# Nanobody mutations against ClpS

The target is the bacterial ATP-dependent Clp protease adapter protein ClpS.

Target sequence: MSSCTSCEVKDQTNTAQLPEWGKRYKVILLNDDVTTMDFVVMILLDVFLKSFDDAVELMFQIHYEGMGIAGVYVKEIAEAKQEQVRQLAAAAGFPLRCTLMQE

Starting nanobody, numbered sequentially: QVQLVESGGGLVQAGGSLRLSCAASGRTFDPIILGWFRQAPGKERDIVAAIFIFLNMTYYADSVKGRFTISRDNAKNTVYLQMNSLKPEDTAVYYCNALRENRAERSYSRSWGQGTQVTVSS

Every structure and outcome here reflects a model's prediction of the interface, not a laboratory measurement.

## Trial 1: isoleucine 32 to arginine, tyrosine 108 to phenylalanine

Problem: In the starting design, our first reference, Ile32 touches target Met37 and Asp38, and Tyr108 touches target Val56 and Phe60. Does predicted binding get worse or better?

Solution: Far worse. Arg32 only grazes Asp38, while Phe108 meets target Met37, Phe60, His63 and Tyr64. Lost packing at position 32 may matter, but neither mutation is isolated.

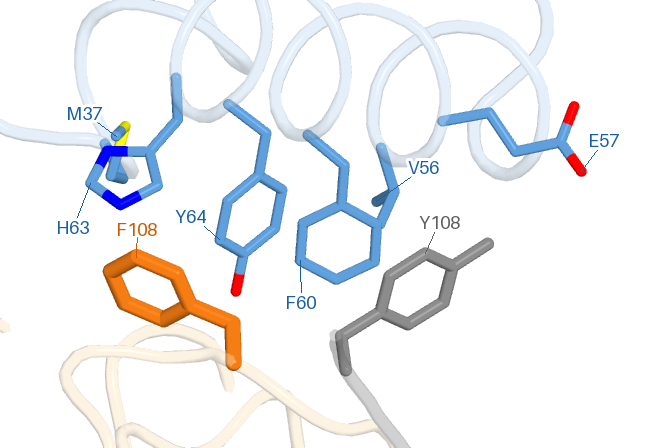
Tyrosine 108 (gray) to phenylalanine (orange), with target residues including Phe60 and His63 (blue). In every panel, a dashed line is a polar contact in that particular model; the description keeps to bonds found in a majority of the models.

## Trial 2: isoleucine 53 to valine, tyrosine 108 to arginine

Problem: Binder Ile53's backbone hydrogen-bonds to target Asp38; Tyr108 touches target Val56 and Phe60. True or false: these mutations weaken predicted binding.

Solution: False, it strengthens, and this becomes the reference. Val53 keeps the bond, and Arg108 finds no stable partner. Binder Arg106 and Ser109 now reach Phe60, which may help.

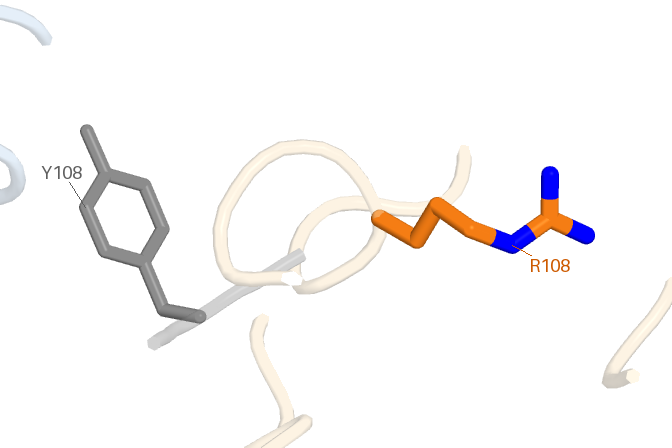
Tyrosine 108 to arginine, with no target residue close enough to draw.

## Trial 3: isoleucine 33 to leucine, valine 53 to asparagine

Problem: Binder Ile33, in CDR1, touches target Asp38, Val41 and Phe52; Val53's backbone bonds to Asp38. Do these mutations affect binding at all?

Solution: Yes, predicted binding weakens sharply. The nanobody shifts, Leu33 retains only target Phe52, and Asn53 loses the bond. Both replacements lack beta branching, which may help seat these loops.

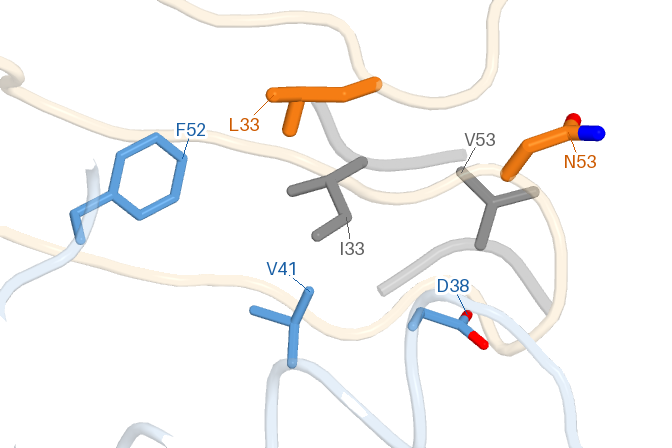
Isoleucine 33 to leucine and valine 53 to asparagine, with target Asp38, Val41 and Phe52.

## Trial 4: arginine 100 to proline, arginine 106 to tyrosine

Problem: In CDR3, Arg100 grazes target Phe60, while Arg106 contacts target Phe60 and Tyr64. Is binding worse or better?

Solution: Most likely neither, as modelled, so the reference stays. Tyr106 hydrogen-bonds to target Asp53 and lies against Val56, Glu57 and Phe60. Losses elsewhere, including binder Glu101's bond to target His63, may cancel these gains.

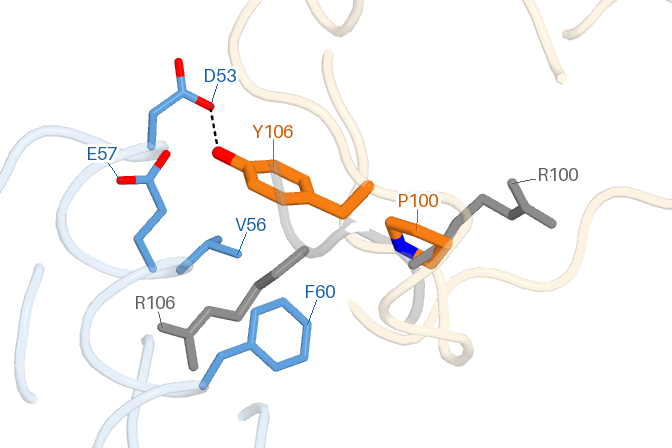
Arginine 100 to proline and arginine 106 to tyrosine, with target Asp53, Val56, Glu57 and Phe60.

## Trial 5: valine 53 to serine

Problem: Binder Val53, in CDR2, meets target Asp38 through its backbone. True or false: serine weakens predicted binding.

Solution: True, greatly. The bond disappears and the nanobody repositions. A branched, hydrophobic side chain probably helps hold this backbone in place.

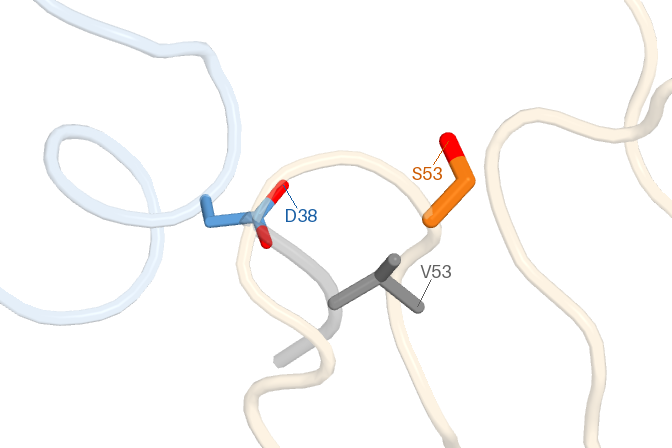
Valine 53 to serine, with target Asp38.

## Trial 6: asparagine 102 to aspartate

Problem: Binder Asn102 only brushes target Tyr64. Does adding negative charge do anything to binding?

Solution: Not really; it is predicted to be neutral and is not kept. Asp102 also brushes Tyr64, probably too lightly to matter.

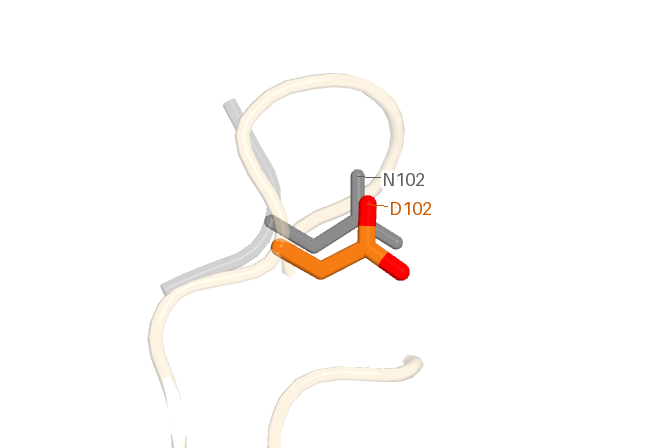
Asparagine 102 to aspartate, with no target residue close enough to draw.

## Trial 7: valine 53 to histidine, arginine 103 to tryptophan

Problem: Binder Val53's backbone bonds to target Asp38; Arg103 grazes target Tyr64. Does predicted binding fall or rise?

Solution: It falls steeply. His53 keeps the bond, Trp103 has no lasting contact, and binder Glu101 loses its bond to target His63. Histidine may fit the loop poorly, though either mutation could be responsible.

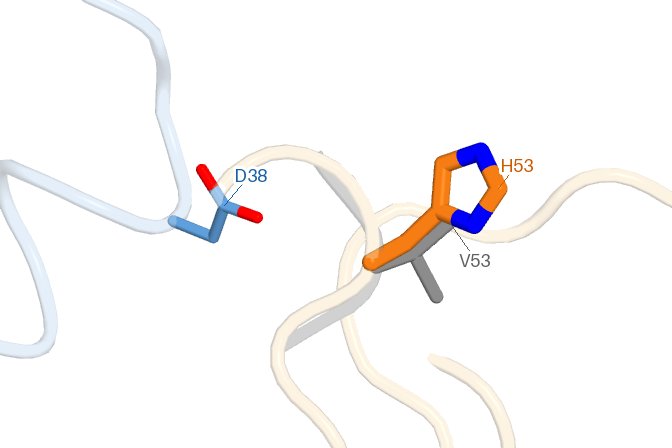
Valine 53 to histidine, with target Asp38.

## Trial 8: leucine 55 to tyrosine, arginine 103 to threonine

Problem: Binder Leu55 bonds through its backbone to target Asp38 and nestles against Phe39, Met42 and Phe94; Arg103 grazes target Tyr64. True or false: predicted binding weakens.

Solution: True, by a wide margin. Tyr55 touches target Thr36, Met37 and Asp38, losing the bond and the hydrophobic patch, while Thr103 stays peripheral. Tyrosine is probably too bulky for leucine's niche.

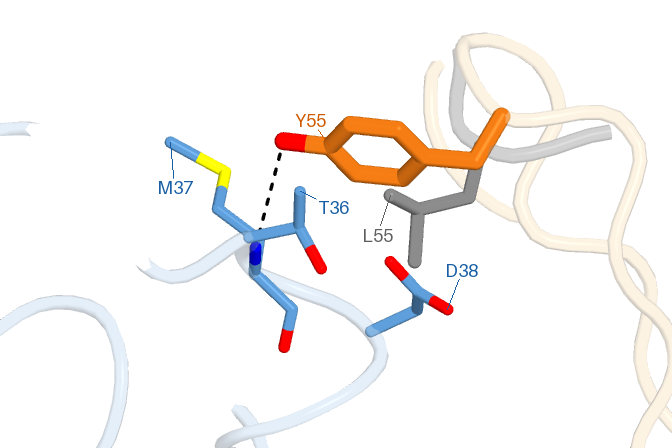
Leucine 55 to tyrosine, with target Thr36, Met37 and Asp38.

## Trial 9: isoleucine 33 to threonine

Problem: Binder Ile33 rests on target Asp38, Val41 and Phe52. Does threonine change binding at all?

Solution: Yes, predicted binding is much weaker. The pose changes, and Thr33 merely skims target Phe52. Since threonine keeps beta branching and leucine keeps hydrophobic bulk, this site may need both.

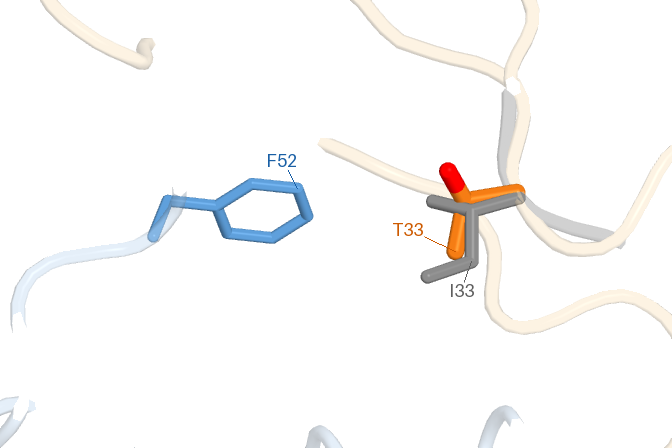
Isoleucine 33 to threonine, with target Phe52.

## Trial 10: phenylalanine 54 to tyrosine, arginine 103 to lysine

Problem: Binder Phe54 touches target Thr36 and Asp38, with a backbone bond to the latter; Arg103 grazes target Tyr64. Is predicted binding worse or better?

Solution: Most likely neither, and the reference stands. Tyr54 preserves those contacts, while Lys103 makes no steady one. Both conservative mutations seem tolerated.

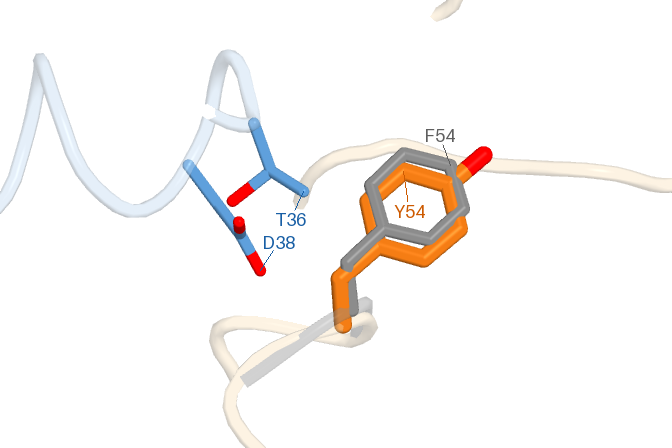
Phenylalanine 54 to tyrosine, with target Thr36 and Asp38.

## Trial 11: glutamate 101 to tyrosine

Problem: Binder Glu101, in CDR3, touches target Met37 and hydrogen-bonds to His63 and Tyr64. True or false: tyrosine makes a weaker binder.

Solution: False, it is predicted to be stronger and becomes the reference. Tyr101 keeps the His63 bond and lies against target Met37, Phe60, His63 and Tyr64. A ring probably suits this largely aromatic patch better than a carboxylate.

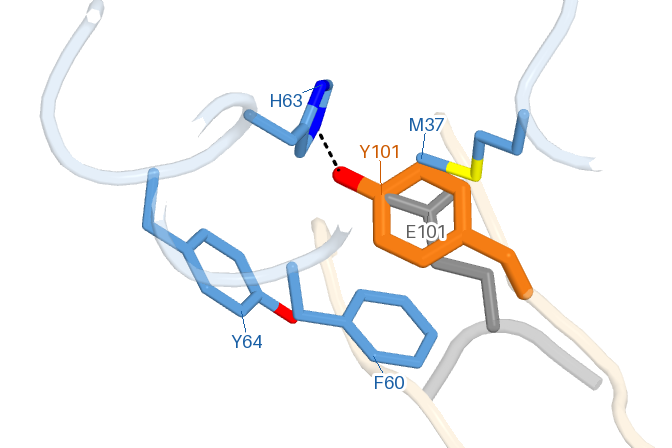
Glutamate 101 to tyrosine, with target Met37, Phe60, His63 and Tyr64.

## Trial 12: tyrosine 101 to aspartate, arginine 103 to proline

Problem: Binder Tyr101 occupies that patch; Arg103 brushes target His63. Do these mutations alter binding?

Solution: Yes, modelled binding weakens. Asp101 touches target Met37 and Phe60 and bonds to Tyr64, but loses His63; Pro103 grazes Tyr64. The short, charged side chain likely fits less well, though proline may contribute.

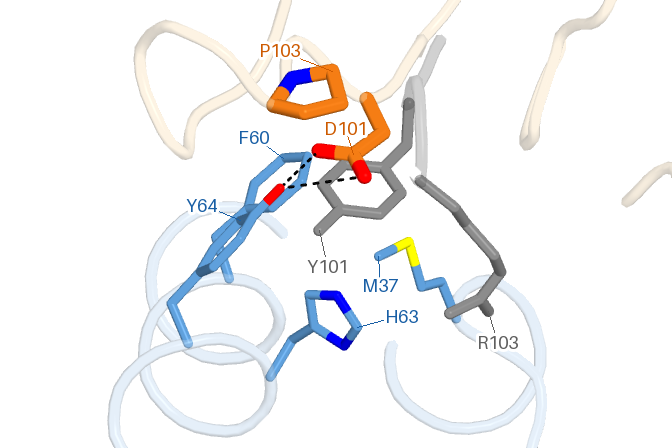
Tyrosine 101 to aspartate and arginine 103 to proline, with target Met37, Phe60, His63 and Tyr64.

## Trial 13: tyrosine 59 to leucine, tyrosine 101 to leucine

Problem: Binder Tyr59 touches target Leu45 and Phe52; Tyr101 covers the aromatic patch. Does predicted binding worsen or improve?

Solution: It worsens. Leu59 scarcely reaches Leu45, and Leu101 retains only target Met37. Leucine apparently lacks the rings' reach.

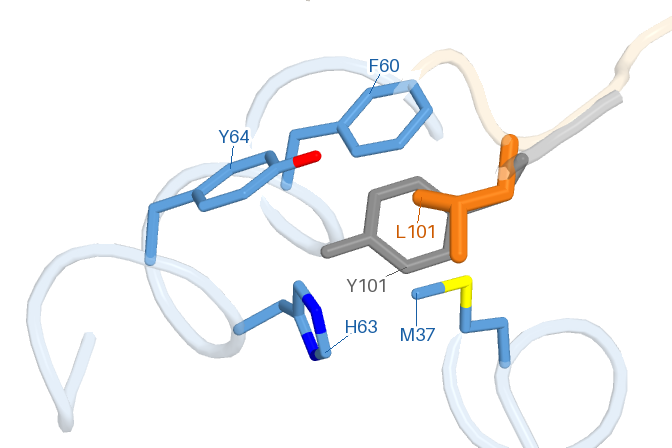
Tyrosine 101 to leucine, with target Met37, Phe60, His63 and Tyr64.

## Trial 14: tyrosine 101 to leucine

Problem: Binder Tyr101 contacts target Met37, Phe60, His63 and Tyr64. True or false: this mutation alone weakens predicted binding.

Solution: True, severely. Again only Met37 remains, suggesting that hydrophobicity is not enough. The contacts do not explain why the preceding pair costs less.

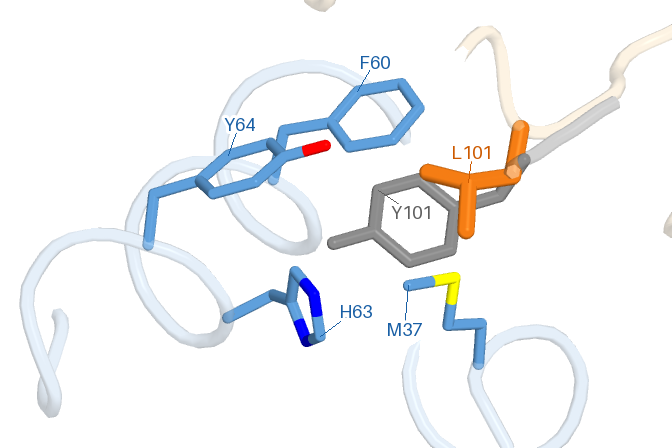
Tyrosine 101 to leucine, with target Met37, Phe60, His63 and Tyr64.

## Trial 15: phenylalanine 52 to leucine

Problem: The binder's own Phe52, in CDR2, sits against target Asp38, Val41, Met42 and Leu45. Does leucine make any difference?

Solution: Yes, predicted binding drops sharply. The nanobody cannot be placed reliably, so no new contacts can explain why.

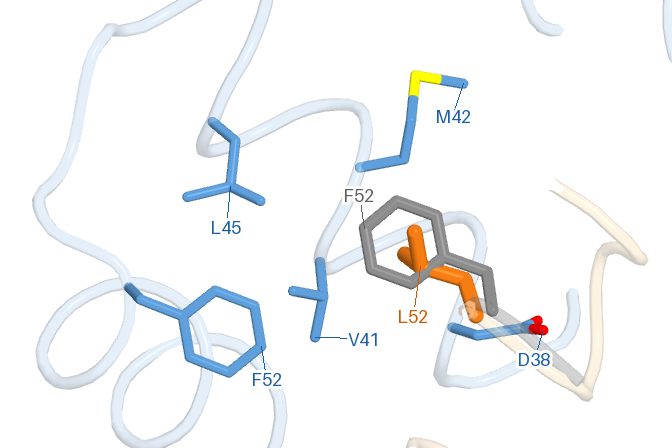
Phenylalanine 52 to leucine, overlaid on the reference pose, with target Asp38, Val41, Met42 and Leu45.

## Trial 16: phenylalanine 52 to isoleucine, tyrosine 101 to aspartate

Problem: Binder Phe52 meets the target helix around Met42, and Tyr101 the aromatic patch. Is predicted binding worse or better?

Solution: Far worse, with no trustworthy pose. Removing both rings plausibly costs packing, but their separate effects are unclear.

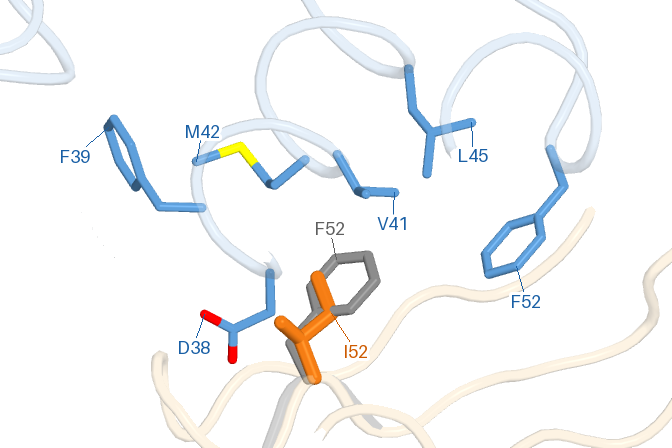
Phenylalanine 52 to isoleucine, overlaid on the reference pose, with target Asp38, Val41, Met42 and Leu45.

## Trial 17: phenylalanine 52 to leucine, phenylalanine 54 to serine

Problem: Binder Phe52 meets that same helix; Phe54 touches target Thr36 and Asp38. True or false: this pair weakens predicted binding.

Solution: False, it strengthens, giving a new reference. Leu52 touches target Asp38 and Met42, and binder Met57 also reaches Met42. Ser54 keeps the backbone bond to Asp38 and adds a side-chain hydrogen bond. Since Leu52 alone fares badly, serine makes the difference in this pairing, perhaps through that extra bond.

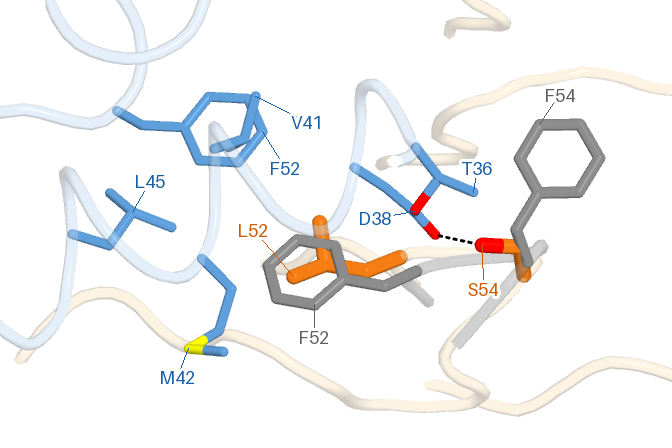
Phenylalanine 52 to leucine and phenylalanine 54 to serine, with target residues including Thr36, Asp38 and Met42.

## Trial 18: tyrosine 101 to glycine

Problem: Binder Tyr101 now touches target Met37, His63 and Tyr64. Does removing its side chain affect binding?

Solution: Yes, computed binding is far weaker. The nanobody shifts, and Gly101 makes only a backbone bond to Tyr64. The ring probably anchors CDR3.

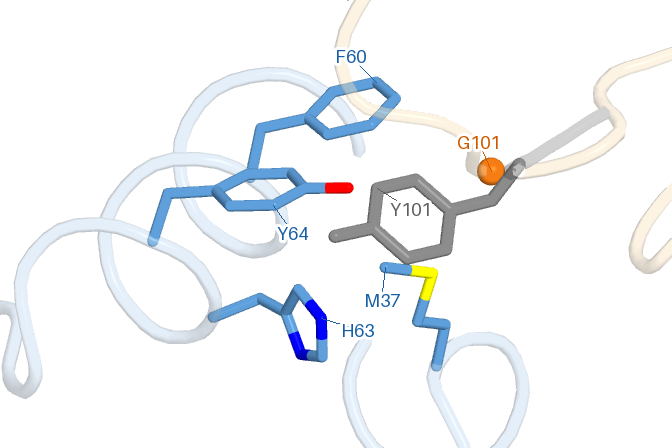
Tyrosine 101 to glycine, with target Met37, Phe60, His63 and Tyr64.

## What ClpS wants from a binder

The best design, from trial 17, carries isoleucine 53 to valine, tyrosine 108 to arginine, glutamate 101 to tyrosine, phenylalanine 52 to leucine and phenylalanine 54 to serine. It is predicted to bind far better than the start, with a confidently modelled interface.

Final sequence: QVQLVESGGGLVQAGGSLRLSCAASGRTFDPIILGWFRQAPGKERDIVAAILVSLNMTYYADSVKGRFTISRDNAKNTVYLQMNSLKPEDTAVYYCNALRYNRAERSRSRSWGQGTQVTVSS

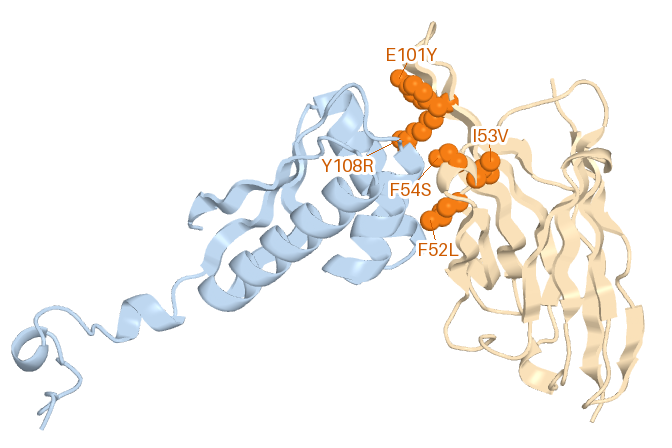
The final complex, with the target pale blue, the binder pale orange and mutated side chains as orange spheres.

The predictions favor a CDR2 whose backbone at positions 53 to 55 grips target Asp38, with a branched hydrophobic residue at 53 and leucine at 55 against target Phe39 and Met42. They also favor serine at 54 paired with leucine at 52, isoleucine at 33 against target Val41 and Phe52, and tyrosine at 101 to pack and hydrogen-bond at target His63. Binder Arg108 ends up in a salt bridge with target Glu57, though its contribution is never isolated.

In the binder, the predictions argue against polar residues at 33 or 53, a bulky ring at 55, smaller nonaromatic residues at 101, and shrinking position 52 while 54 remains phenylalanine.